# Designing a minibinder against the 33 kDa chaperonin

The target was the 33 kDa chaperonin from Pseudomonadota.

Target sequence: MTTPTELFAIRHADGKRRFLFENMDLRGEIVHLDQVITDVSAIHNYPSGVSRLLGEFMVAAVLLASTLKFRGSLTVQARSDRQVPLIMAECSSELTVRAIARGAEAATSDSFEDLLGGGQLVLTVTPERGKRYQGIVPLTGGSLASSLDSYFSQSEQLQTRLQLSSDGDRAAGLLLQQLPPQLETSVDNRQEHWDRACMLAATLSAEELIQLGDATLLHRLYHEEVIRLFDLEPVRFRCSCSQDRTLAALATIGESEIRDILSEQGAVTMDCEFCNQRYTFREADLRGLLGPDEDAAIH

Starting binder sequence: LVFLVPKNATQEEYDALFRVFLKILAVIDDDDDDDNDEKIKKLKKVYKKILKKIIKKKKNRNLKFFFKYV

Every structure and outcome here was predicted by a model, and none was tested experimentally.

## The binder's second strand

The first candidate was L4G/K64D/F66N. In strand 1, L4 had touched target I253. In strand 2, K64 had lain against target D271 and E273, and F66 among target L86, I100, R102, E273 and F274. Predicted affinity was far lower, so the starting design remained the incumbent. The model could not place the candidate reliably. Removing hydrophobic side chains and putting an acid beside target acids could each have contributed.

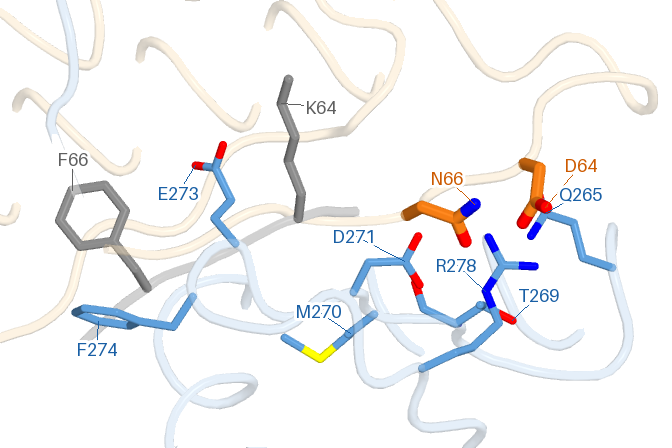
F66N and K64D, overlaid on the earlier pose near target D271, E273 and F274, with old side chains gray, new ones orange and target residues blue. Throughout, dashed lines are the polar contacts of just the one model drawn; the text goes by what most predictions agree on, which may be fewer bonds.

Next came K64N/F65W. Beside K64, F65 had nestled against target T246, M270, D271, C272 and Y279, its backbone hydrogen-bonded to those of target D271 and E273. The pair was computed to be unfavorable and was dropped. No dependable pose emerged. Tryptophan may have been too bulky, although losing the lysine could also have mattered.

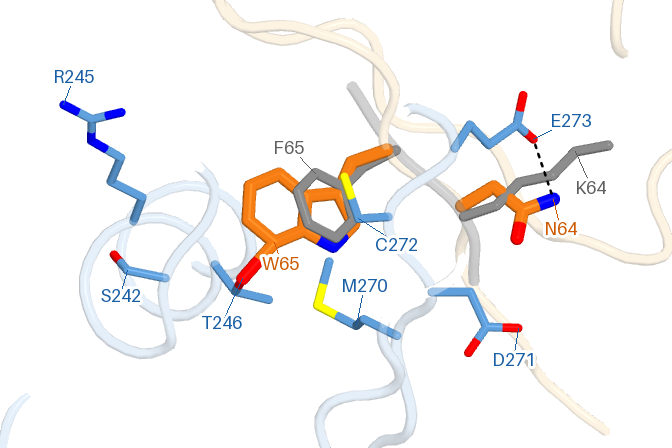
F65W and K64N with target T246, M270, D271, C272 and E273.

## Helix 1, the loop before strand 2, and strand 1

In F18L/N62T, the helix 1 residue F18 had contacted target P85, L86, R102 and G103, while the loop residue N62 had only grazed target Q265 and T269. The substitutions were predicted to boost binding, and this candidate became the incumbent. L18 kept only target R102, T62 settled against target T269, and binder L22 reached target P85. Threonine's branched side chain may have suited the approach to the strand, or leucine may have let the helix sit better; their effects were not separated.

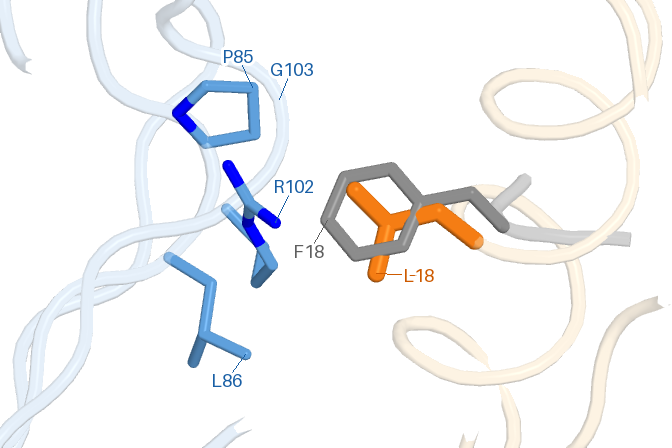
F18L with target P85, L86, R102 and G103.

N60H changed a loop residue that had made a backbone hydrogen bond to target Q265. It was predicted to be neutral, and the incumbent stayed. H60 merely brushed that glutamine, suggesting that the bond had contributed little.

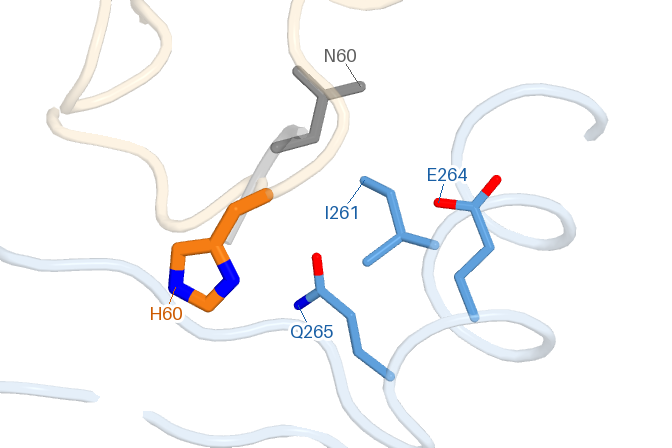
N60H with target I261, E264 and Q265.

F3Y added a hydroxyl to a strand 1 ring that had scarcely reached target E273. By the model, this candidate was far less likely to bind, and F3 was retained. Y3 was equally peripheral, while binder Y14 switched its hydrogen bond from target E273 to target R102. These contacts did not readily explain so large a loss.

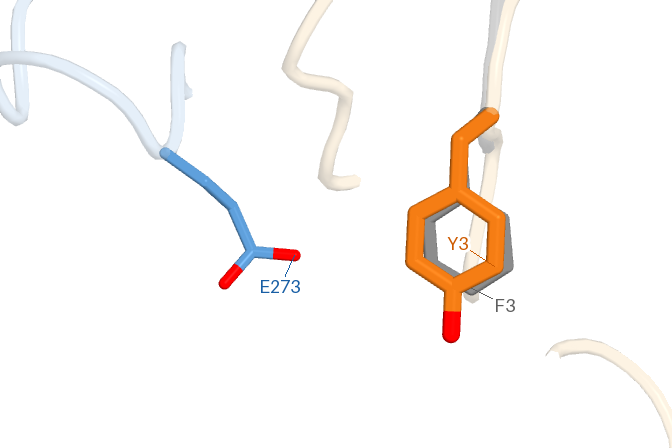
F3Y with target E273.

## Strand 2 and its surroundings

F65K/F67L replaced the ring beside target M270 and Y279 together with F67, which had touched target C241, R245, T246 and A249 and made a backbone hydrogen bond to target R98. The pair was predicted to be strongly deleterious and was discarded. The binder's placement became uncertain. Burying lysine's charge in a largely nonpolar site was a plausible cost, though the leucine may have added to it.

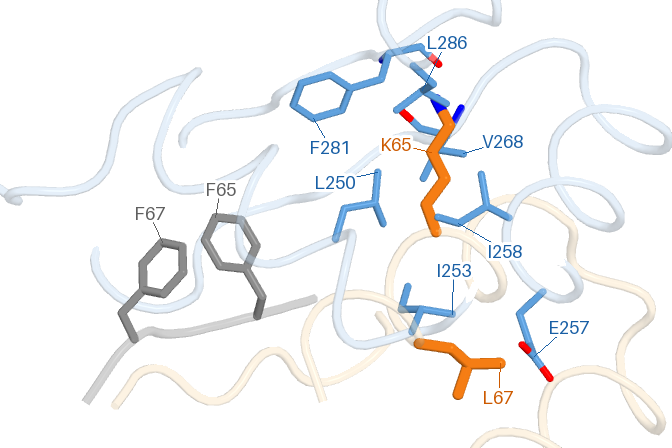
F65K and F67L, overlaid on the earlier pose, with target L250, I253, V268 and F281.

D29N/F65I/V70K combined another change at F65 with substitutions in helix 1 and at the C terminus. D29 had formed a salt bridge with target R79, hydrogen-bonded to target Q134 and touched target I136; V70 had rested on target R245. Predicted affinity was much lower, leaving the incumbent in place. N29 lost the salt bridge, and K70 lay against the positively charged target R245. I65 preserved the backbone bonds but no longer reached target C272 or Y279. Any of these changes could have been costly.

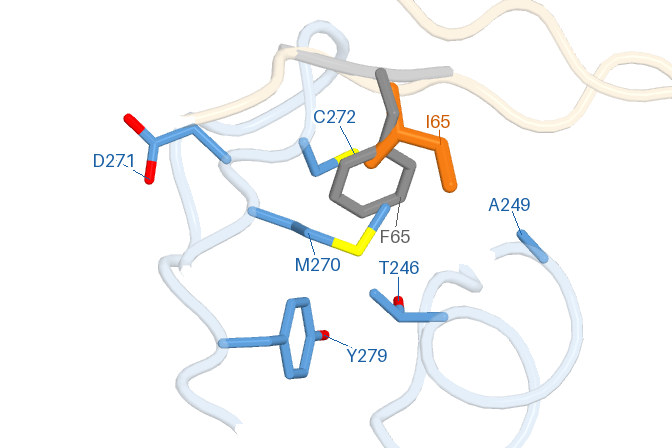
F65I with target T246, M270, C272 and Y279.

F65M/F66W/K68E altered the neighboring rings that had faced target M270 and L86, respectively, along with K68, which had hydrogen-bonded to target Q77 and touched target M88. The combination was predicted to diminish binding and was not kept. M65 retained the phenylalanine's partners. W66 lost target I100 but hydrogen-bonded to target E273, and E68 exchanged target M88 for a salt bridge with target R79. Elsewhere, hydrogen bonds to target Q134 and R98 disappeared. The new polar contacts apparently did not repay what was disturbed.

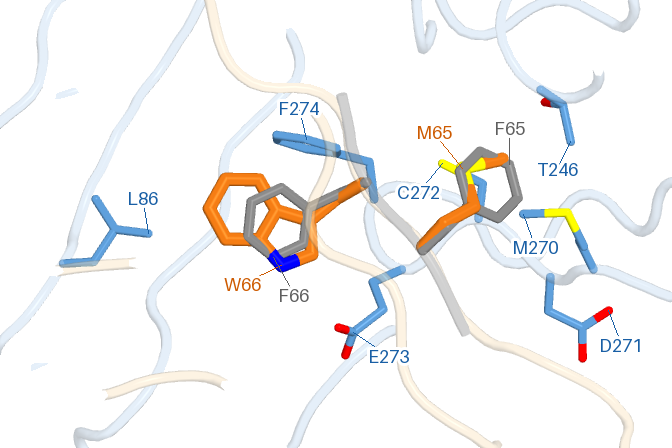
F65M and F66W with target L86, M270, E273 and F274.

Q11K/K48I/L63I spanned both helices and strand 2. Q11 had hydrogen-bonded to target E105, K48 had touched target T252, and L63 had leaned on target M270 while pairing with the backbone of target T269 and D271. Predicted affinity was essentially unchanged, so the incumbent stood. K11 nearly lost contact, whereas both isoleucines kept their predecessors' partners. Backbone pairing can survive a conservative side-chain swap, which may explain the tolerance at binder position 63.

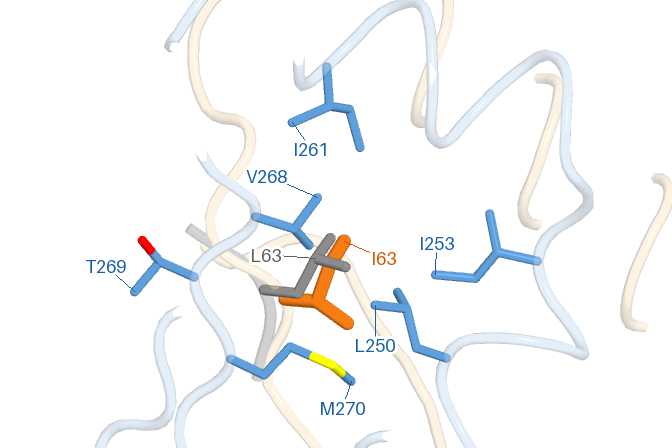
L63I with target I253, V268, T269 and M270.

F65L changed only the ring lying among target T246, M270, C272 and Y279. It was computed to be highly unfavorable, and F65 stayed. The model found no convincing bound arrangement. This candidate isolated position 65 and suggested that hydrophobicity alone was insufficient. A site fitted to phenylalanine's size and flat shape would also be consistent with the candidates carrying tryptophan, lysine, isoleucine or methionine there.

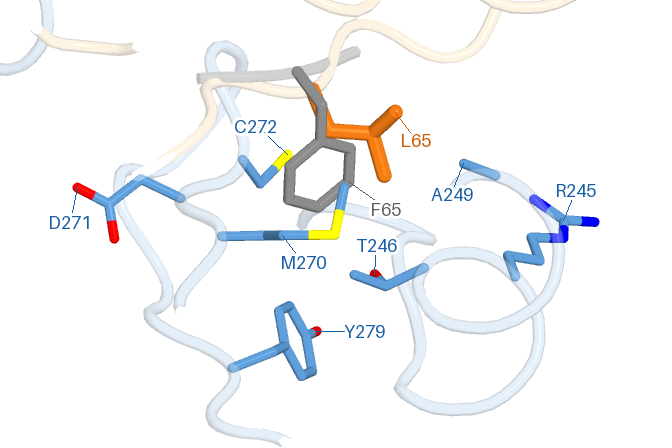
F65L with target T246, M270, C272 and Y279.

## The binder's loops

K7W/T62Y put aromatic residues into two loops. K7 had formed a salt bridge with target D271, close to the like-charged target R278, and T62 had contacted target T269. The model made this candidate much less likely to bind, and it was set aside. Its pose was too uncertain to interpret. Loss of the salt bridge or crowding along the target's strand could have been responsible.

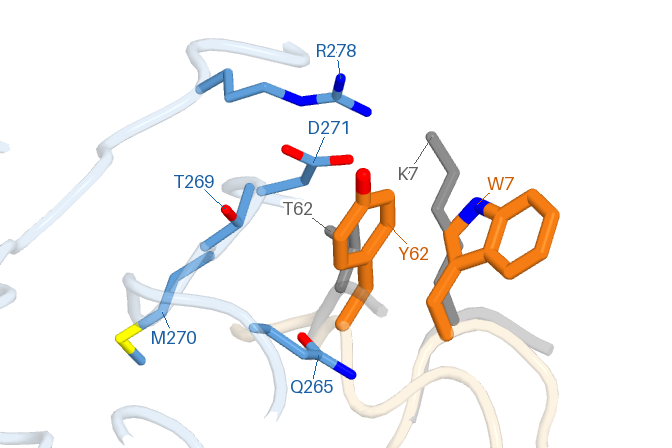
T62Y and K7W with target Q265, T269, D271 and R278.

N60D returned to the asparagine with the backbone hydrogen bond to target Q265. Predicted affinity was higher, making this the new incumbent. D60 hardly touched that glutamine, and binder F67 lost contact with target T246 and A249, so the contacts did not explain the gain. Since histidine had given up the same bond without benefit, aspartate may have helped through its charge or its effect on the loop's shape.

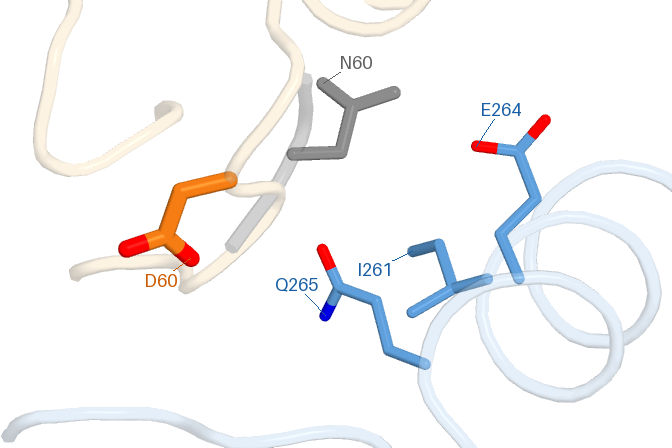
N60D with target I261, E264 and Q265.

## The binder's helices

L22I/I28V/L51F exchanged hydrophobic residues. In helix 1, L22 had contacted target R79, P85 and L86, while I28 had no consistent target partner; in helix 2, L51 had skimmed target I253. The set was predicted to be beneficial and was carried forward. I22 kept target P85 and L86, V28 grazed target Q134, and F51 made no lasting target contact. Binder D29 gained hydrogen bonds to target Q77 and, through backbone, Q134, while binder I55 reached target I261. The helices may have repacked, but no single substitution could be credited.

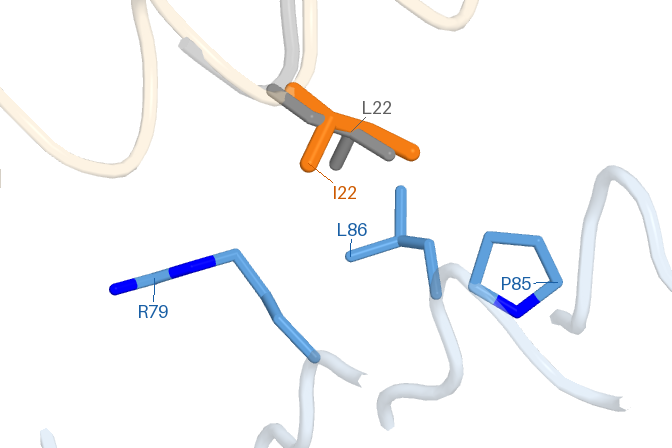
L22I with target R79, P85 and L86.

Q11Y/L18A changed helix 1, where Q11 had by then only brushed target E105 and L18 had rested against target R102. The pair was predicted to diminish binding sharply, and the incumbent was retained. Neither new residue held a target contact, and binder Y14 lost its hold on target E273. Alanine may have been too small to support the helix against the target, although tyrosine's part remained unresolved.

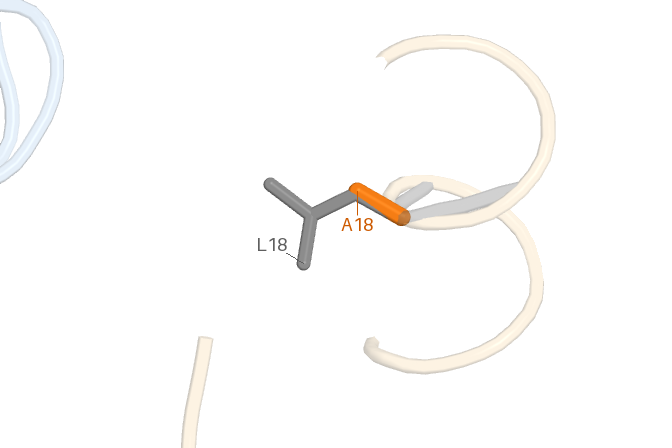
L18A, with the old binder overlaid on the new pose and no target residue near enough to draw.

## The interface as a whole

The best design carried F18L/L22I/I28V/L51F/N60D/N62T, and its predicted affinity was far higher than that of the starting design.

Final binder sequence: LVFLVPKNATQEEYDALLRVFIKILAVVDDDDDDDNDEKIKKLKKVYKKIFKKIIKKKKDRTLKFFFKYV

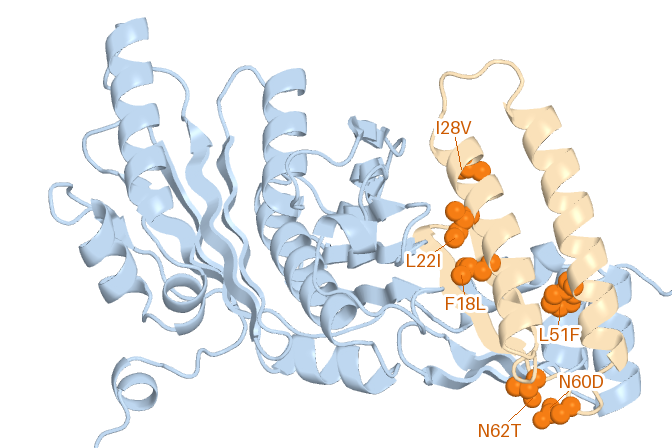
The final complex, with the target pale blue, the binder pale orange and side chains that differ from the start as orange spheres.

The predictions favored a binder strand whose residues 63 and 65 paired with the backbone of target T269, D271 and E273. The clearest side-chain preference along it was phenylalanine at 65, whereas 63 accepted leucine or isoleucine. The best design also kept binder F66 against target L86 and F274, binder F67 against target R245, and binder K68 at target Q77, with salt bridges from binder K7 to target D271 and binder D29 to target R79. Those residues were changed only in combinations, so their individual importance was less certain.

Elsewhere on the binder, the predictions favored phenylalanine at 3 and aspartate at 60 and, more tentatively, medium-sized aliphatic residues at 18 and 22 and threonine at 62. They argued against replacing F65 or adding a hydroxyl to F3, and against combinations that removed those salt bridges, put bulky rings at 7 and 62, or trimmed position 18 to alanine.